# Designing a minibinder against a bacterial thioredoxin domain-containing protein

The target was a bacterial thioredoxin domain-containing protein.

Target sequence: MASTKIPLTLLDPDGGWVNAPVHVSELDGLPVLLHFWTMDCEDCAKQFEAVNQWVVDYGPKGLKVIGVDVTHNETELRDTNKVEGFAREHGLRYPIAMDDGSMAKAYGVDKHPAFLLFGTDGRLKNRIGGKDAVRRMRALLKDLPGQEPPALHGEVSREQEDQVAASNP

Starting binder sequence: QESLKEAKKDLKKAKKVQKRLRKELKKSKNKKRSKKLRRRLRWLDYLVALYEEEVKKKKFDSEEYLDSRKLLLSFIEYVEEFLKQ

Backbone model:
Amino acid sequence: MASTKIPLTLLDPDGGWVNAPVHVSELDGLPVLLHFWTMDCEDCAKQFEAVNQWVVDYGPKGLKVIGVDVTHNETELRDTNKVEGFAREHGLRYPIAMDDGSMAKAYGVDKHPAFLLFGTDGRLKNRIGGKDAVRRMRALLKDLPGQEPPALHGEVSREQEDQVAASNP
Amino acid sequence: QESLKEAKKDLKKAKKVQKRLRKELKKSKNKKRSKKLRRRLRWLDYLVALYEEEVKKKKFDSEEYLDSRKLLLSFIEYVEEFLKQ
Repeated sequence: MASTKIPLTLLDPDGGWVNAPVHVSELDGLPVLLHFWTMDCEDCAKQFEAVNQWVVDYGPKGLKVIGVDVTHNETELRDTNKVEGFAREHGLRYPIAMDDGSMAKAYGVDKHPAFLLFGTDGRLKNRIGGKDAVRRMRALLKDLPGQEPPALHGEVSREQEDQVAASNP
Repeated sequence: QESLKEAKKDLKKAKKVQKRLRKELKKSKNKKRSKKLRRRLRWLDYLVALYEEEVKKKKFDSEEYLDSRKLLLSFIEYVEEFLKQ
């Protein structure tokens, strides 16, 4: 039961972090989205606009987004300047783990890009990759329980929050 | 019975790899390699525990069992390749 979590404690990137380190205790009780990519993956880069929008749309509601830049070659790992430049190029402002491939392997990520969604209990809920991954992941994020704050101003609807978030880049 | 026998064989293999990682860690004098060995051992320990918990449930057709088995076996092969270096 408690041991069935694929644990967020595996978030221990060999190369460290870009944008900000994450302590796993900061993730306790929150939904977490891991987005795995490799720098030379064109299909991966096509997803960044959507993920950036999810940070805007769901971040204020508790979603934590963490990127994982995967290399499969120790000689290529940990050119921090290259990962920082890549993050700037694609507007990635959330934490990015620099992985030598071992963390991706422990999480069972064999192909990139991939989304791993963890619930508020720290358990892996979904693995999403391949066809229509962005659309499928968006659908899951819209249905996350506890994302919408209780009646802050009574009648504020989800649509109004999305509209406000979109006008506030 | 056949699934349980297979699971015990998997765990025996995993424990051998854990032992190899511990041996390599004791021998290692390179800080970078020691860090990589400790990380892999920690992750393997988690995947073994996950698999053991699913094996105890004896629901050998469940996605949870099959996923935990796939993760463990895949990571073992990855660690074995790492240890050849």

All structures and binding outcomes here are predictions from modelled complexes, and none was measured.

## Candidate 1: R40E

For the R40E variant, binding was expected to be weaker than that of the starting design, which remained the current lead. R40, in the binder's second helix, had formed a salt bridge with target D100. Glutamate lost that pairing and only grazed target S102. The charge reversal placed an acid near an acidic part of the target, a likely reason for the decline. New salt bridges elsewhere, from binder D67 and K70 to target R127 and D110 respectively, did not compensate.

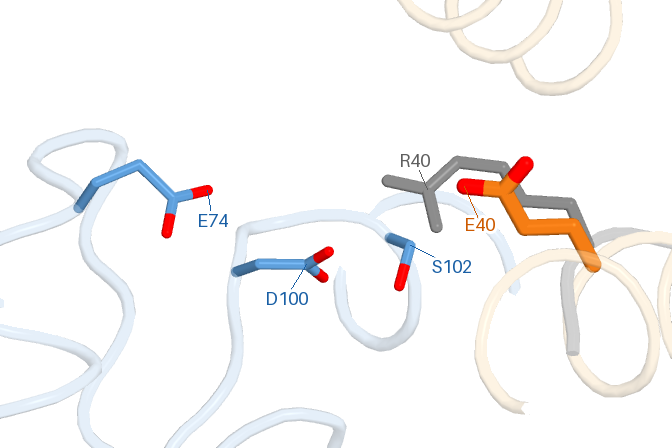
R40E beside target E74, D100 and S102, with the old side chain in gray, the new one in orange and target residues in blue. In every panel, a dashed line is a polar contact in that particular model; the text follows the consensus of the predictions, so the two can differ.

## Candidate 2: K32R and L47H

Together, K32R and L47H seemed to help predicted binding, and the pair became part of the current lead. Both sat in helix 2. Neither lysine nor arginine at position 32 held a steady contact with the target. L47 had only brushed target A106, whereas histidine hydrogen-bonded to its backbone. Elsewhere, binder R40 gained a salt bridge to target E74, and binder W43 stopped packing against target D12.

Histidine offers a polar nitrogen where leucine has only hydrocarbon, so the new backbone bond was a plausible source of the gain. Neither mutation was tested alone, however, so the credit belonged to the pair.

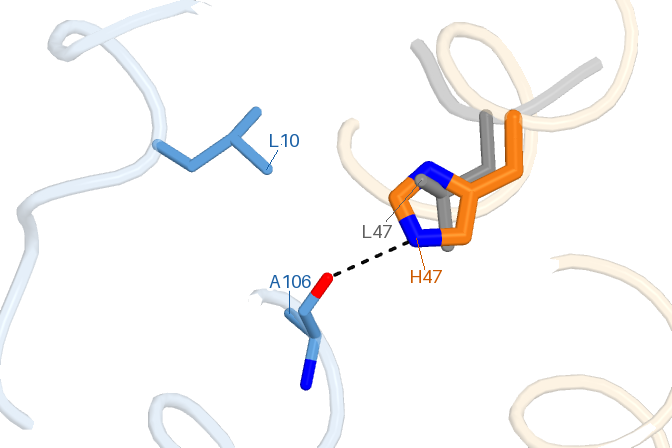
L47H with target L10 and A106.

## Candidate 3: R39N

When R39N was introduced, the modelled complex was about as tight as the current lead's, and the mutation was not kept. R39, in helix 2, had packed against target D12 and D14, formed salt bridges with both, and hydrogen-bonded to the D12 backbone. The shorter, neutral asparagine retained only the backbone bond. This suggested that the charge was dispensable, although a new salt bridge between binder R32 and target E74 may have masked some loss.

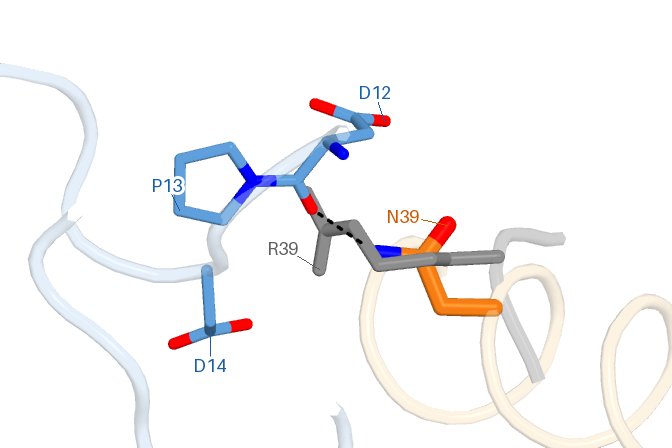
R39N with target D12, P13 and D14.

## Candidate 4: K57E

The K57E variant probably bound as strongly as the current lead, going by the prediction, so K57 stayed. This helix 2 lysine had lain close to target K5, a pairing of like charges. Glutamate removed that pairing but formed no lasting contact of its own. Repulsion between flexible lysines can be well screened by water, which may explain why relieving it achieved so little.

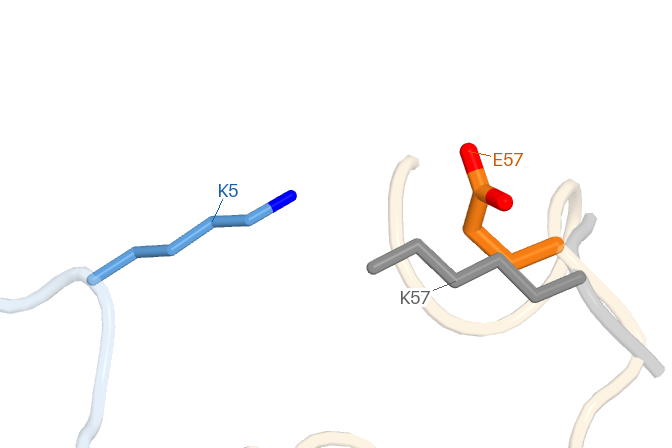
K57E with target K5.

## Candidate 5: W43Y

The W43Y variant, set against the current lead, was predicted to be a stronger binder and took its place. In helix 2, W43 had rested against target L10, S102, M103 and A106 while hydrogen-bonding to the L10 backbone. Tyrosine preserved these contacts and also bonded to the backbone of target D12. Binder Y78 gained a hydrogen bond to the target S102 backbone, while binder R39 lost its packing against D12.

The smaller ring may have fitted this largely nonpolar patch better and let neighboring residues settle. The added D12 bond did not persist in later models of this design, making it a less convincing explanation.

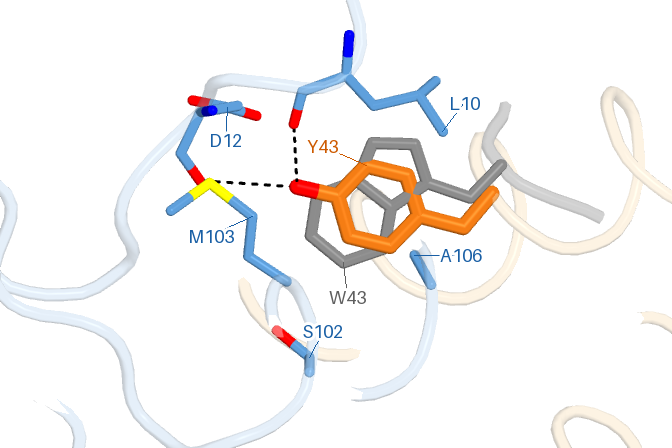
W43Y with target L10, D12, S102, M103 and A106.

## Candidate 6: Y46T

In silico, the Y46T variant's predicted affinity improved over the current lead, and the mutation was carried forward. Threonine lay against target P7 and L10, just as tyrosine had at this helix 2 position. The differences appeared in helix 3, where binder D67 hydrogen-bonded to the backbone of target T4, the backbone of binder S68 bonded to T4, and binder L71 packed against it.

Removing a bulky ring may have allowed the target's N-terminal segment to approach helix 3. A mutation can thus matter even when its own contact partners stay the same.

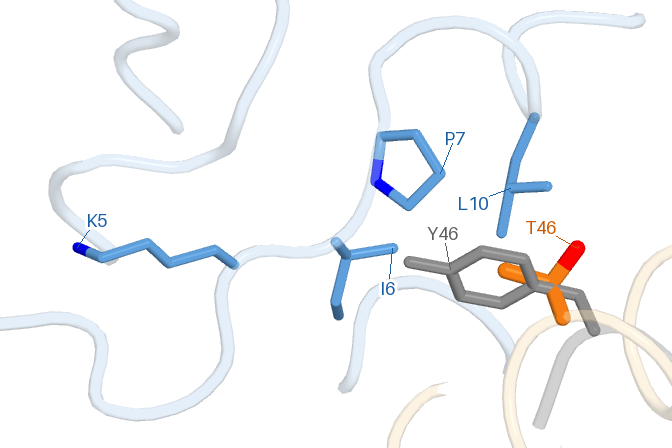
Y46T with target K5, I6, P7 and L10.

## Candidate 7: R42Y and T46L

For the variant with R42Y and T46L, both in helix 2, expected binding was weaker than the current lead's, and neither mutation was kept. Tyrosine at position 42 exchanged arginine's salt bridge with target D12 for packing against target L10. Leucine at position 46 still touched target P7 and L10, but the hydrogen bonds from binder D67 and S68 to target T4 disappeared, as did one from binder Q85 to target E74.

The loss at T4 fitted the idea that position 46 needed to be small. The missing salt bridge could equally have been responsible, and this candidate could not separate the two.

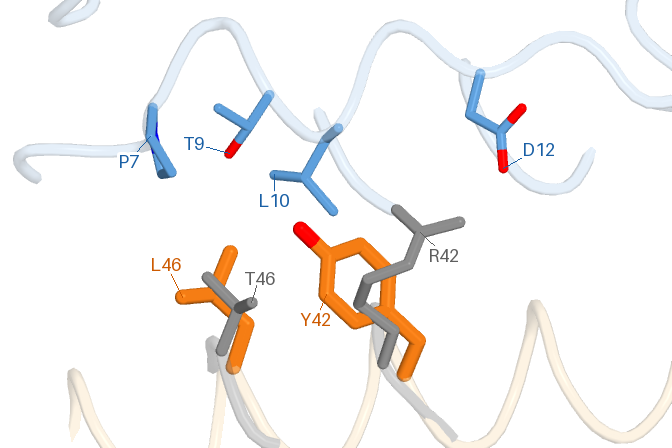
T46L and R42Y with target P7, T9, L10 and D12.

## Candidate 8: K36I

The K36I change seemed to do nothing to predicted binding, and the current lead stood. K36, in helix 2, had formed salt bridges with target D14 and D100. Isoleucine could not, and leaned against target E74 instead. Binder R40 picked up a salt bridge to E74, while binder Q85 lost contact with it. Exposed salt bridges often contribute little net energy because both partners are already well solvated, and that may have applied here.

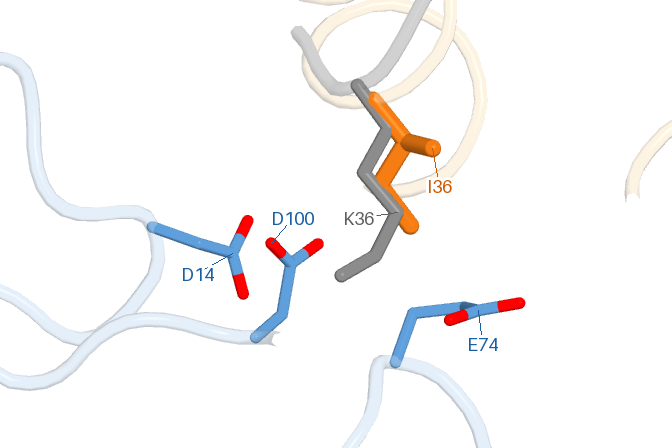
K36I with target D14, E74 and D100.

## Candidate 9: F82Y

With F82Y introduced, the computed complex was essentially no tighter or looser, so phenylalanine was retained. Either ring at this helix 3 position packed against target E74, although binder Q85 stopped doing so in the variant. The added hydroxyl found no hydrogen-bonding partner on the target, so it apparently offered nothing beyond what the ring already supplied.

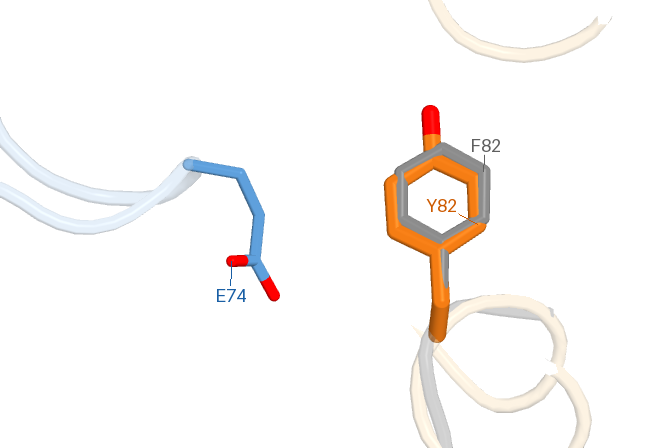
F82Y with target E74.

## Candidate 10: R39K and Y43F

The variant with R39K and Y43F probably bound about as strongly as the current lead, according to the model, and was set aside. In helix 2, lysine at position 39 kept the bond to the target D12 backbone. It traded the salt bridges with D12 and D14 for one with target D100 and added a hydrogen bond to target S102.

Phenylalanine, lacking a hydroxyl, lost the bond to the target L10 backbone but still packed against L10, S102, M103 and A106. Ring packing therefore looked more important than the hydroxyl, though the lysine might have offset a loss.

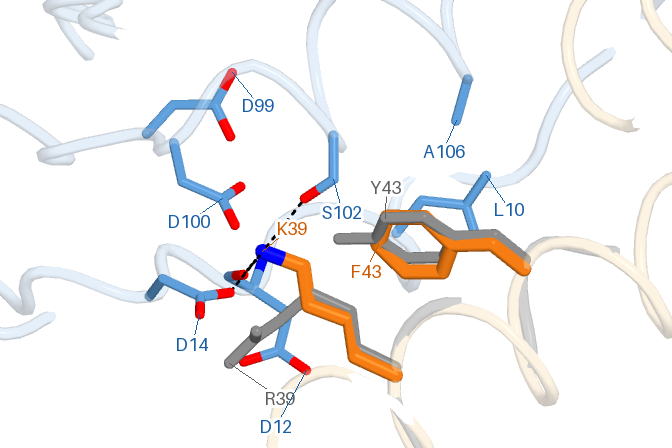
Y43F and R39K with target L10, D12, D14, D99, D100, S102 and A106.

## Candidate 11: K36V and Y43F

Set against the current lead, the variant with K36V and Y43F was predicted to be an equivalent binder, and it was not adopted. Valine gave up the salt bridges of K36 and scarcely reached target D14 and E74. Phenylalanine again covered the tyrosine's patch without the backbone bond, this time also touching target D12. Binder R40 gained a salt bridge to E74, and binder H47 packed against target A106.

Y43F had now been tolerated with different partner mutations, strengthening the inference that ring size and fit mattered most at position 43.

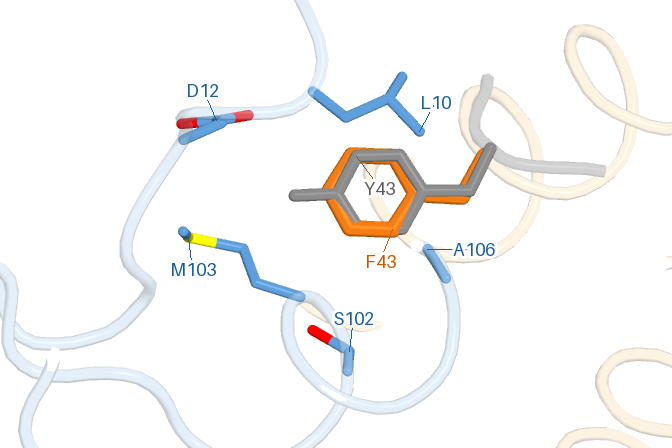
Y43F with target L10, D12, S102, M103 and A106.

## Candidate 12: Y78H

The computed affinity of the Y78H variant was on par with the current lead, which kept its tyrosine. In helix 3, Y78 had packed against target S102 and K105 and hydrogen-bonded to the S102 backbone. The shorter histidine preserved the packing without the bond. As at position 43, a ring lying against the target appeared to matter more than its hydroxyl.

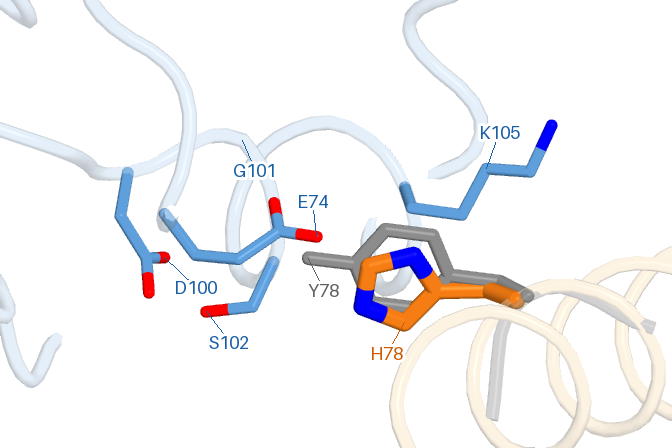
Y78H with target E74, D100, G101, S102 and K105.

## Candidate 13: R40K

For the R40K variant, expected binding matched the current lead's, and arginine remained. Lysine formed a salt bridge with target E74 in place of arginine's with target D100. Binder K36 and Y78 also engaged E74, while binder Q85 let go of it. Taken with R40E, this suggested that position 40 accepted either basic residue, paired with either nearby acid, but did not suit a negative charge.

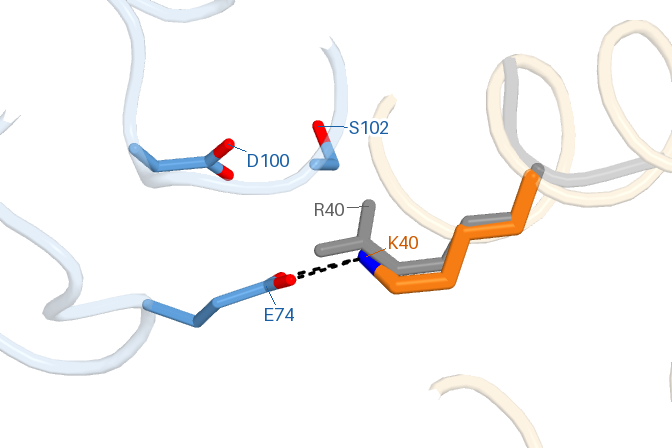
R40K with target E74, D100 and S102.

## Candidate 14: R39Q

The R39Q change appeared to leave predicted binding where it was, and it was not carried forward. Glutamine lost the salt bridges to target D12 and D14, kept the bond to the D12 backbone and added one to target S102. Binder R32 and K36 paired with target E74 as binder F82 and Q85 lost contact with it.

Arginine, asparagine, lysine and glutamine at position 39 had all reached the D12 backbone. Hydrogen-bond donation may have been the shared requirement, although no nonpolar residue was tried there.

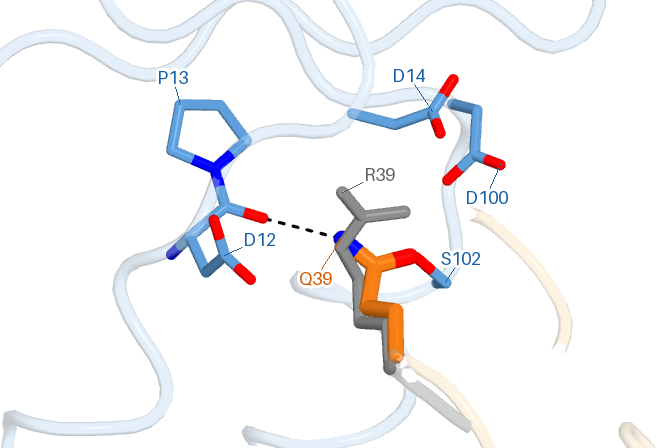
R39Q with target D12, P13, D14, D100 and S102.

## Candidate 15: E63A

When E63A was introduced, the modelled complex was about as tight as before, leaving the current lead in place. Glutamate and alanine at this helix 3 position both made only glancing contact with target S3. With so little interaction to begin with, removing the charge presumably cost little.

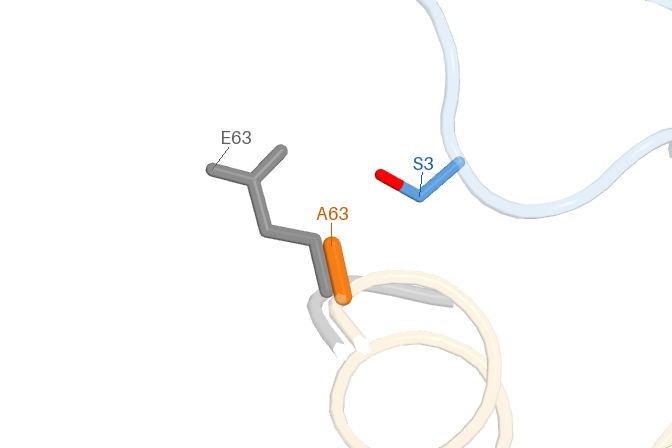
E63A with target S3.

## Candidate 16: Q85H

The Q85H variant was predicted to bind about as strongly as the current lead and was not kept. Q85, in the loop at the binder's C-terminus, had packed against target E74 and hydrogen-bonded to it. Histidine only skimmed target E74 and T75. Several earlier candidates had also lost these Q85 contacts with no net penalty, suggesting that the chain end contributed little.

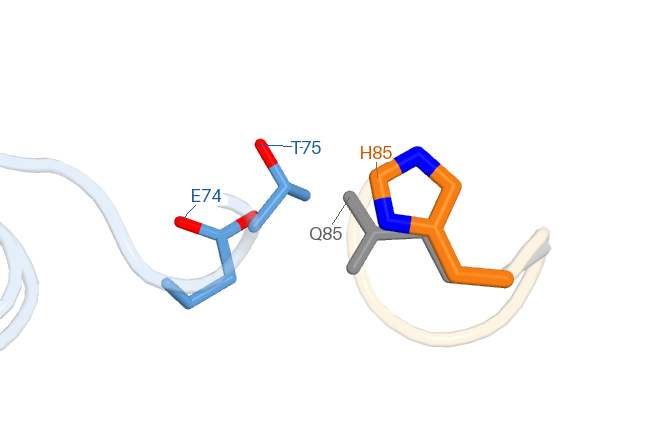
Q85H with target E74 and T75.

## The resulting design

The best design was candidate 6, carrying K32R, W43Y, Y46T and L47H. Its predicted binding was far better than the starting design's, and its interface was modelled with confidence.

Final binder sequence: QESLKEAKKDLKKAKKVQKRLRKELKKSKNKRRSKKLRRRLRYLDTHVALYEEEVKKKKFDSEEYLDSRKLLLSFIEYVEEFLKQ

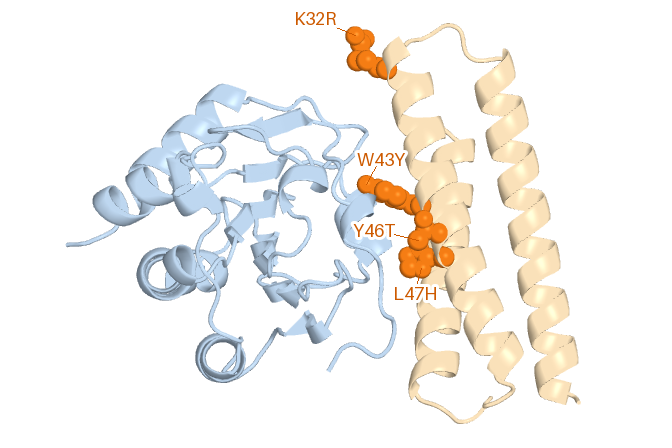
The whole final complex, with the target in pale blue, the binder in pale orange and side chains that differ from the start as orange spheres.

## What this target wants from a binder

The predictions favored a tyrosine-sized aromatic ring at binder position 43, against target L10, S102, M103 and A106. Beside it, they favored a small threonine at 46, against target P7 and L10, which apparently left room for binder D67, S68 and L71 to engage target T4. Histidine at 47 packed against target I6 and bonded to the A106 backbone, though its benefit was seen only together with K32R.

Binder L50 and L71 supplied nonpolar packing against target T4 and I6, and binder F75 against target K105 and A106, but these were never varied. Position 78 accepted either tyrosine or histidine against target S102 and K105.

Toward the acidic target residues D12, D14, E74 and D100, the predictions were compatible with either basic residue at binder position 40 and a range of hydrogen-bond donors at 39. Position 36 did not need its charge, and the substitutions tried at 57, 63, 82 and 85 made little difference. The choices to avoid, as predicted, were glutamate at 40, tryptophan at 43, tyrosine at 46, and the combination of tyrosine at 42 with leucine at 46.